Interviewer: The starting design is an 83-residue minibinder against guanine deaminase.

Target sequence: MGENNHQYWMKTAVREAYENVRLAQGGPFGAIVVKDGKIIGTGRNLVTSLNDPTAHAEVQAIREACRHLGDFQLKGCTIYTSCEPCPMCIGAIYWARPDAVYYACTKEEAAGIGFDDQFIYEEIAKPMDQRFIPMEQIKTAESLLPFNAWRASSSKIEY

Starting binder: SSKRLSELTPEEREQLEALLREAARALAFGPGSQEFADARFAVSDLLYDVGVLPSDSRAFLQILRDNGAAAAERYLRRLIEAN

Structure prediction before any mutation:
């Protein structure tokens, strides 16, 4: 019943974003993870308060929900986020594998208040040697050893 | 101007305690319920409206969220008695 009411859940995610600003904790972003009609993870933008560039609302909510579940994925979960996810958060979401993601504000609206992620999309589209941050391959004699060990492991958990 | 949580007027404290009683009732629906989330937001609205410092509000709201209304009320009482 509660999961079919997207408006209720989105209101909560938006309120988390609003609270974050009012409490001077960080940017105007909030997210929740819902499973079986319950909030099992909550996130706010804590980038500046934690000195952590990855502490976006979605990443924070995913981490809390996974801790709650004792799992590294979000099967059966729905994510509600106050704003369209940036490329980093899209990557985190895909590794978490939730059933669905809903958002309220668009990335264009976020860009209008100074949270513009367009540069990331442009950089990803470039050949690696043309990116602003230098990214170069350095091979060693043992570069593949970890992968060989993984392949041979009988205790690995694949994801 | 901003104030410490320990500096609530008697009237403001009574308003806060009433909202904490509502949060306690809301917790019957579970800590992950929409009812409890809404009750916590009502507490947050009061603290903001009366001008409590963000740092004090954060600490109080974290206790309310993690440990429930009874724990938040005990925290408030100890804070007032210490000041």
């Amino acid at each position: 019943m509660g999961e079919n009411n997207h408006q209720y859940w989105m209101k909560t995610a938006v309120r988390e974003a609003y609270e974050n600003v009012r409490l001077a904790q960080g940017g105007p972003f909030g997210a929740i993870v819902v499973k079986d009609g319950k909030i099992i993870g909550t996130g706010r933008n804590l980038v500046t308060s934690l000195n952590d560039p990855t502490a976006h609302a979605e990443v924070q909510a995913i981490r809390e929900a996974c801790r709650h579940l004792g799992d590294f994925q979000l099967k059966g979960c729905t994510i509600y986020t106050s704003c369209e996810p940036c490329p980093m958060c899209i990557g985190a979401i895909y590794w978490a594998r939730p059933d669905a993601v809903y958002y309220a504000c668009t990335k264009e609206e976020a860009a209008g208040i100074g949270f513009d992620d367009q540069f990331i999309y442009e950089e990803i589209a470039k050949p690696m040697d043309q990116r602003f941050i230098p990214m170069e391959q350095i091979k060693t004699a043992e570069s593949l050893l970890p992968f060989n060990a993984w392949r041979a492991s009988s205790s690995k958990i694949e994801y | 101007s901003s104030k410490r949580l320990s500096e609530l007027t008697p009237e403001e404290r009574e308003q806060l305690e009433a909202l904490l009683r509502e949060a306690a009732r809301a917790l019957a629906f579970g800590p992950g319920s929409q009812e409890f989330a809404d009750a916590r937001f009502a507490v947050s609205d009061l603290l903001y409206d009366v001008g409590v410092l963000p740092s004090d509000s954060r600490a109080f709201l974290q206790i309310l969220r993690d440990n429930g209304a009874a724990a938040a009320e005990r925290y408030l009482r100890r804070l007032i008695e210490a000041n």

How does the binder sit?

Designer: Mostly on its second helix. Binder Phe41 lies across target Thr12, Arg15, Glu16 and Glu19, while binder Asp45 pairs with target Arg15 and Arg22. The third helix covers target Leu23, and binder Gly32, in a loop, makes a backbone hydrogen bond to target Ile39. All the structures and binding effects here are computed, not measured. Each round is compared with the best design so far, the template.

Interviewer: What does Arg58→Asp do in the binder's third helix?

Designer: It brings a large predicted loss. Arginine touched target Leu23 and Gln25 and hydrogen-bonded to the Leu23 backbone, but the variant has no reliable placement. A short acid may be costly to shield from water beside that leucine.

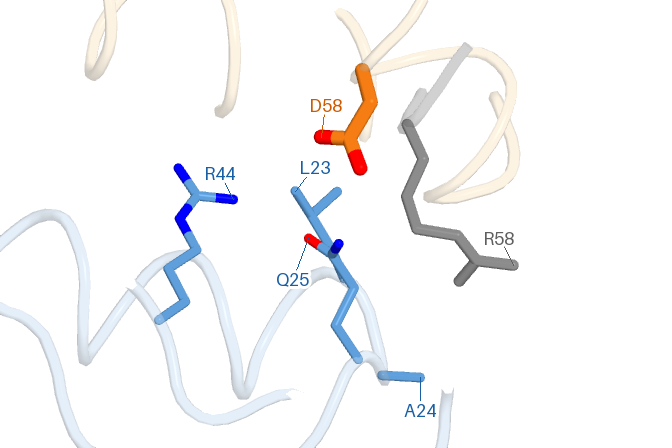
Arg58→Asp laid onto the earlier pose, with the old side chain gray, the new one orange, and target Leu23, Ala24, Gln25 and Arg44 blue. Dashes in these pictures mark polar contacts in a single prediction; the text goes by what most predictions agree on, which may be fewer bonds.

Interviewer: And Asp49→Glu, in the second helix?

Designer: That outperforms the starting design in silico and becomes the template. The side chain gains a carbon and keeps its charge. Neither version touches the target consistently, so the contacts don't explain the gain.

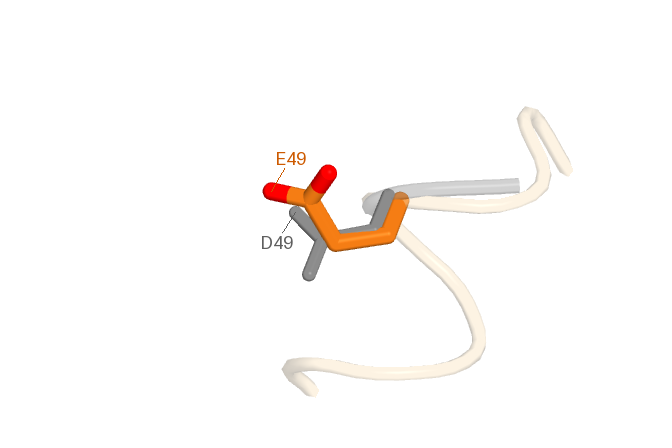
Asp49→Glu, with no target residue close enough to draw.

Interviewer: What about the same swap nearby, Asp45→Glu?

Designer: It is predicted to bind far more weakly. Aspartate formed salt bridges with target Arg15 and Arg22, whereas no convincing binding arrangement emerges with glutamate. Since the charge is unchanged, the longer chain probably puts it in the wrong place.

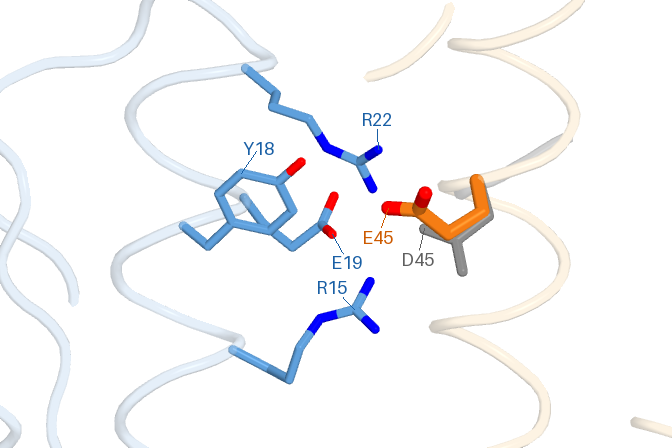
Asp45→Glu laid onto the earlier pose, beside target Arg15, Tyr18, Glu19 and Arg22.

Interviewer: How does Val50→Ala fare?

Designer: Predicted binding is essentially unchanged, and the template keeps valine. Neither residue has a lasting target contact from this spot on the second helix, so trimming it seems to cost little.

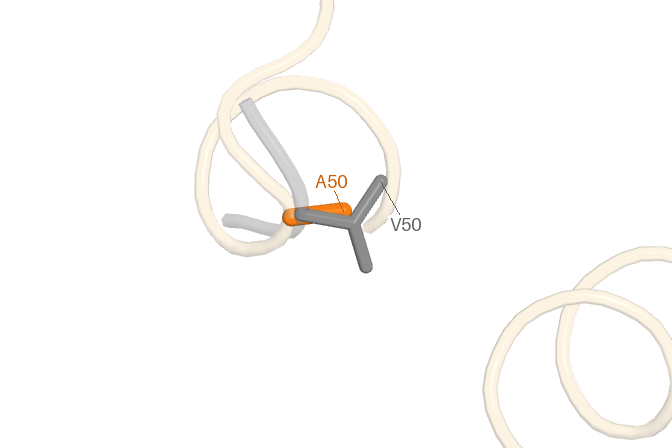
Val50→Ala, with no target residue within drawing range.

Interviewer: What happens with Arg65→Lys?

Designer: It comes out about level in silico, so arginine stays. In this template, the third-helix arginine only grazes target Thr42, while lysine hydrogen-bonds to it. The positive charge is preserved, and the new bond brings no evident advantage.

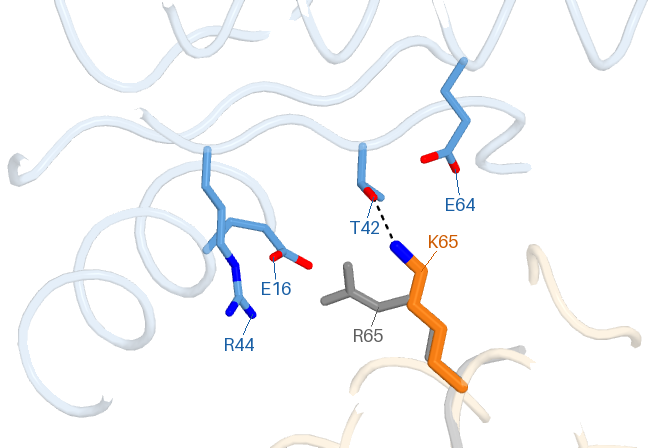
Arg65→Lys near target Glu16, Thr42, Arg44 and Glu64.

Interviewer: And Gln34→Tyr, near the start of the second helix?

Designer: A predicted gain, carried forward alongside Glu49. Glutamine rested against target Tyr8, and tyrosine reaches both Tyr8 and Trp9. A ring plausibly suits these aromatic neighbours better than a flexible amide does. Binder Asp38 also picks up a salt bridge with target Lys11.

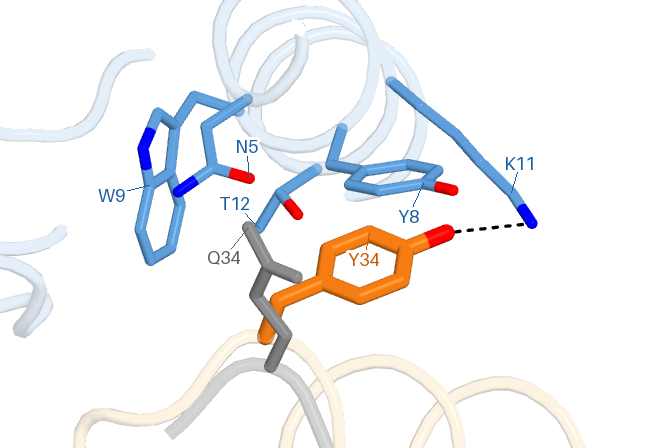
Gln34→Tyr among target Asn5, Tyr8, Trp9, Lys11 and Thr12.

Interviewer: This round combines Phe29→His/Arg65→Lys. What follows?

Designer: No appreciable change in predicted binding, and neither edit is kept. Binder position 29, in the first helix, has no persistent target contact with either ring. Binder Arg65 now pairs with target Glu16 but sits near the positive target Arg44, while lysine merely brushes target Thr42. Losing an attraction and a repulsion together might balance out.

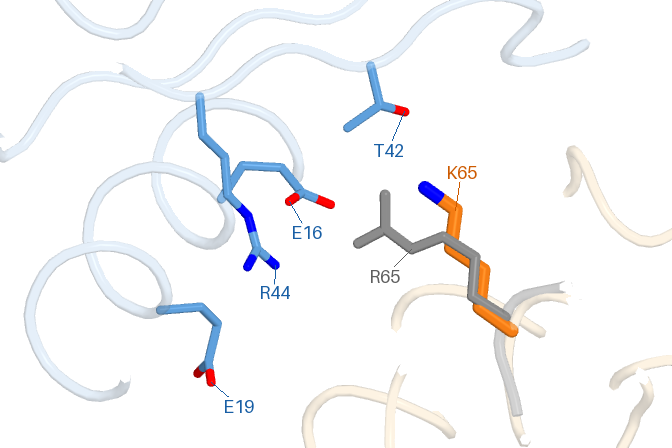
The Arg65→Lys edit of the pair, near target Glu16, Glu19, Thr42 and Arg44.

Interviewer: What about Tyr34→Phe/Arg58→Ala?

Designer: The pair is predicted to bind more tightly, and both edits enter the template. Without its hydroxyl, the ring keeps target Tyr8 and Trp9 and adds Thr12, Ile32 and Ile39, apparently settling into a largely nonpolar pocket between helix and strands. Alanine still touches target Leu23, but gives up arginine's hydrogen bond there and its contact with target Gln25.

Elsewhere, binder Phe29 gains a backbone hydrogen bond to target Lys38. Binder Asp38 leaves target Lys11 to lean on and hydrogen-bond with target Tyr8. Neither edit can take the credit alone, though arginine at binder position 58 is evidently dispensable here.

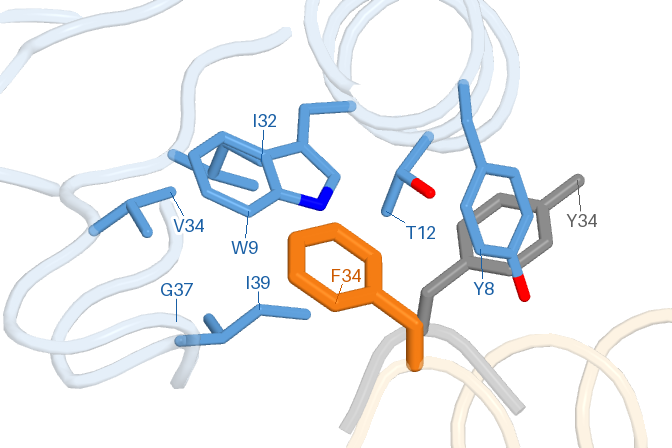
The Tyr34→Phe edit of the pair, among target Tyr8, Trp9, Thr12, Ile32 and Ile39.

Interviewer: How does Tyr48→Trp compare?

Designer: It underperforms the template by a wide margin in silico. Both rings lie against target Arg22, but the binder shifts. Its Phe34 loses target Thr12, Ile32 and Ile39 and picks up Asn5. Extra bulk at one end of the second helix may pull the other end out of the pocket.

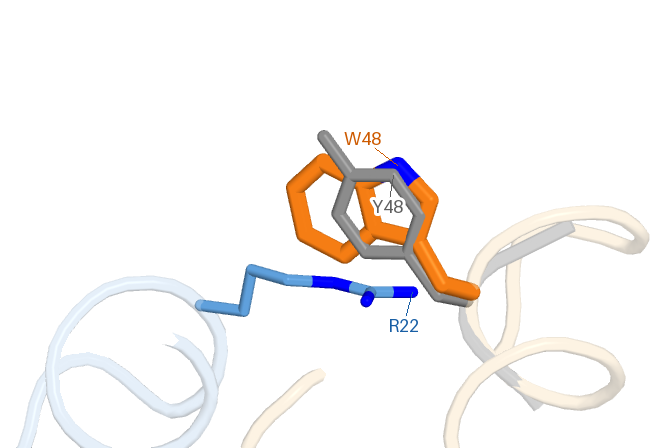
Tyr48→Trp beside target Arg22.

Interviewer: And Phe34→Trp/Asp38→Trp?

Designer: The predicted loss is large. Phenylalanine occupied the pocket and aspartate hydrogen-bonded to target Tyr8, but the double variant cannot be placed with confidence. Two big rings may crowd this region, though their effects can't be separated.

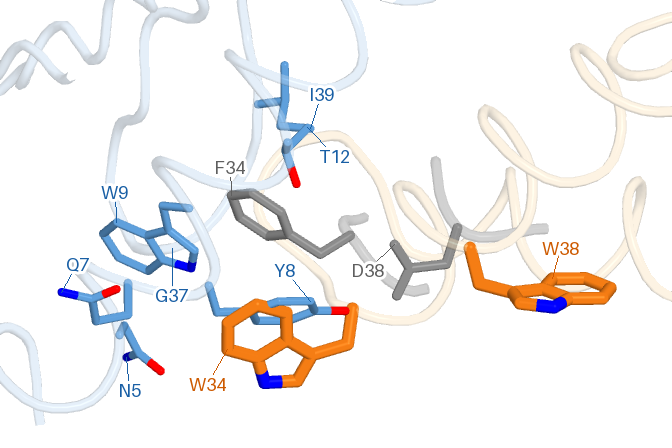
Phe34→Trp/Asp38→Trp laid onto the earlier pose, near target Asn5, Tyr8, Trp9, Thr12 and Ile39.

Interviewer: What does Phe34→Pro give?

Designer: Much weaker predicted binding. Proline touches target Tyr8 and Trp9, with a backbone hydrogen bond to Tyr8, but falls short of Thr12, Ile32 and Ile39. Binder Asp38 regains its salt bridge with target Lys11. Those polar contacts apparently cannot make up for the lost packing.

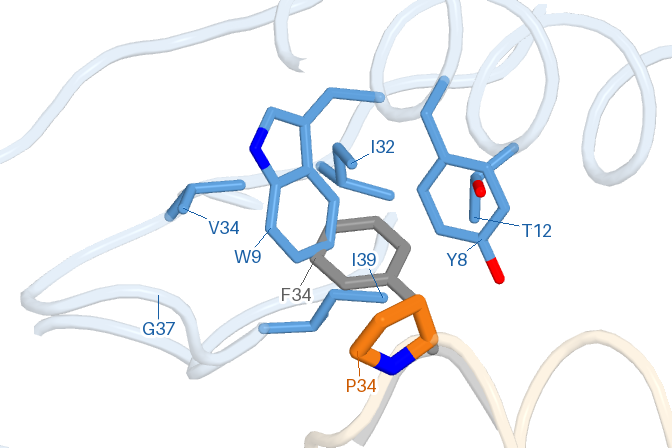
Phe34→Pro among target Tyr8, Trp9, Thr12, Ile32 and Ile39.

Interviewer: What comes of Ser44→Gln?

Designer: It falls far below the template in silico. From the second helix, serine hydrogen-bonded to target Glu19 and Arg22, and with glutamine the binder's position becomes uncertain. Glutamine can also donate and accept hydrogen bonds, so its length is the likelier problem.

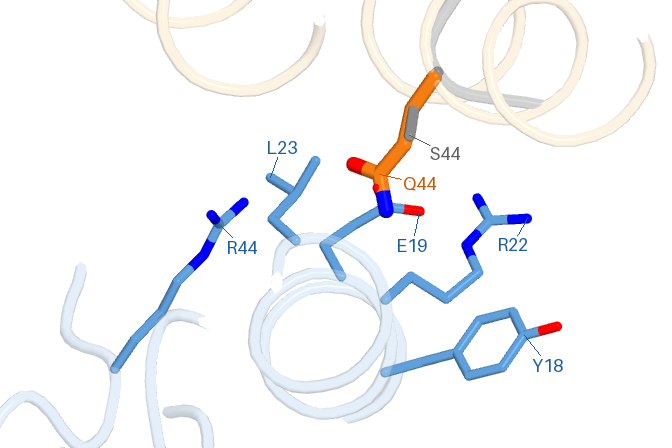
Ser44→Gln laid onto the earlier pose, near target Tyr18, Glu19, Arg22, Leu23 and Arg44.

Interviewer: And Ala37→Ile?

Designer: That is a large predicted loss. Alanine only skimmed target Thr12 and Ile39. Isoleucine sits against Ile39, but binder Phe34 loses target Thr12 and Ile32, and binder Phe29 loses its bond to target Lys38. A new salt bridge from binder Arg65 to target Glu64 doesn't compensate. The branched side chain may wedge the surfaces apart beside the pocket.

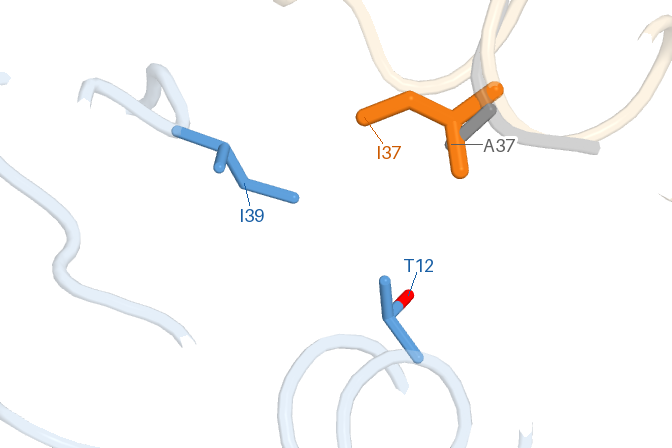
Ala37→Ile beside target Thr12 and Ile39.

Interviewer: In the third helix, how does Pro54→Val do?

Designer: It is predicted to bind much more weakly. Both residues touch target Leu23, so the local contacts don't explain it. Farther off, binder Phe34 loses target Thr12 and Ile32, and the bond from binder Phe29 to target Lys38 disappears. Binder Asp38 and Arg40 gain salt bridges to target Lys11 and Glu16, respectively. Proline's rigidity may help set the angle of the whole binder.

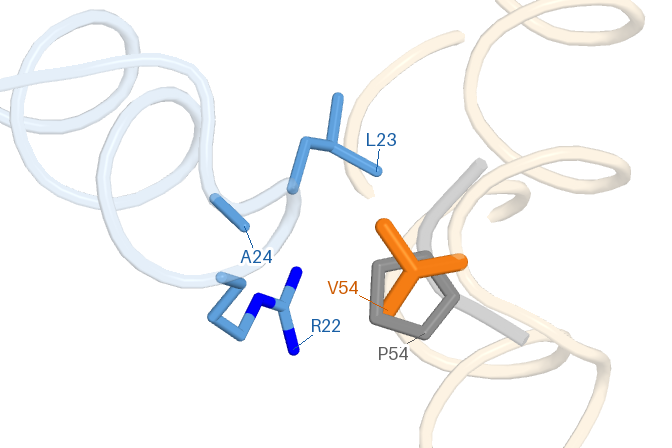
Pro54→Val near target Arg22, Leu23 and Ala24.

Interviewer: What about Arg65→Glu?

Designer: It underperforms heavily in silico. Arginine formed a salt bridge with target Glu16, despite the nearby target Arg44, and the glutamate variant has no dependable pose. Since lysine was tolerated in earlier rounds, repulsion from Glu16 is a reasonable inference.

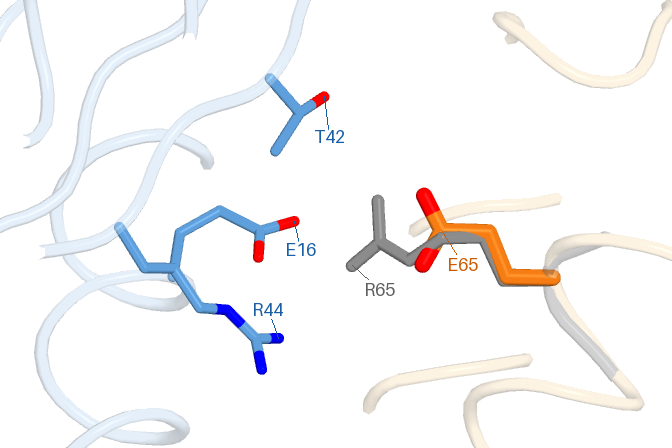
Arg65→Glu laid onto the earlier pose, near target Glu16, Thr42 and Arg44.

Interviewer: And Asp45→Trp?

Designer: Predicted binding drops steeply. The edit removes the charge that paired with target Arg15 and Arg22, and no trustworthy complex results. Taken with the glutamate round, this suggests the site needs both a negative charge and a short reach.

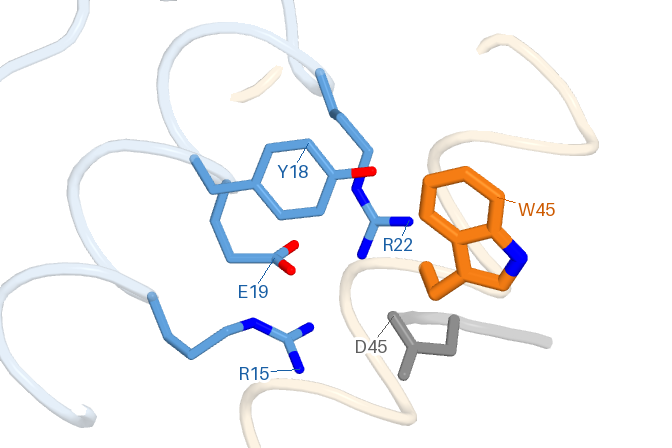
Asp45→Trp laid onto the earlier pose, beside target Arg15, Tyr18, Glu19 and Arg22.

Interviewer: What does Phe29→Gln do?

Designer: It gives a large predicted loss, so the template stands. The backbone hydrogen bond to target Lys38 survives, but binder Phe34 slips away from target Thr12, Ile32 and Ile39, while binder Asp38 pairs with target Lys11. A ring at binder position 29 may support the pocket fit indirectly. Histidine was tolerated, although in a paired edit made before that fit existed.

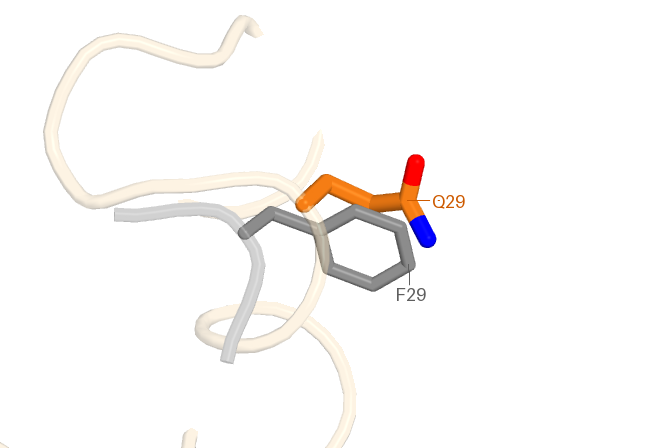
Phe29→Gln, with no target residue near enough to be shown.

Interviewer: Which design comes out best overall?

Designer: The one carrying Gln34→Phe/Asp49→Glu/Arg58→Ala. It is predicted to bind far more tightly than the start, with a confidently modelled interface.

Its sequence: SSKRLSELTPEEREQLEALLREAARALAFGPGSFEFADARFAVSDLLYEVGVLPSDSAAFLQILRDNGAAAAERYLRRLIEAN

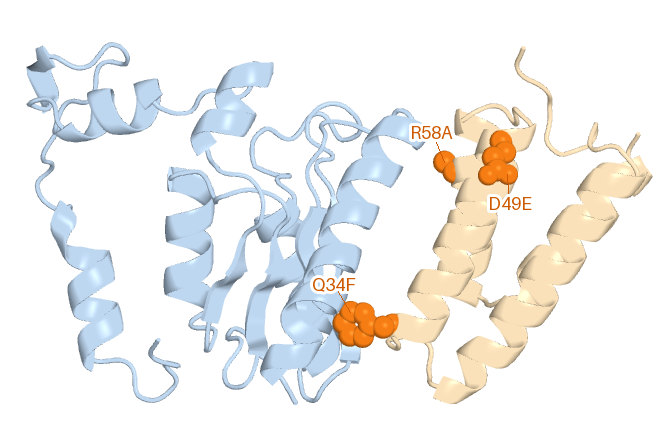
The whole final complex, with the target pale blue, the binder pale orange, and the Gln34→Phe/Asp49→Glu/Arg58→Ala side chains as orange spheres.

Interviewer: So what does this target want from a binder?

Designer: The predictions favor phenylalanine at binder position 34, seated among target Tyr8, Trp9, Thr12, Ile32 and Ile39. Several losing edits elsewhere loosened that fit, so the pocket is worth checking even after a distant edit.

Along the binder's second helix, they favor a small Ala37, a short polar Ser44 for target Glu19 and Arg22, and a short acidic Asp45 for target Arg15 and Arg22. Binder Tyr48 and Phe41 supply aromatic packing, though Phe41 was never varied. Binder Pro54, Ala58 and the untested Leu61 give target Leu23 a nonpolar cover, and a positive side chain at binder position 65 suits target Glu16. Binder Phe29 and Glu49 are also favored, for less clear reasons.

The predictions argue against acids at binder positions 58 and 65, against valine in place of Pro54, and against extra bulk at 37, 44, 45 and 48. Here, new salt bridges never made up for a poorly filled pocket.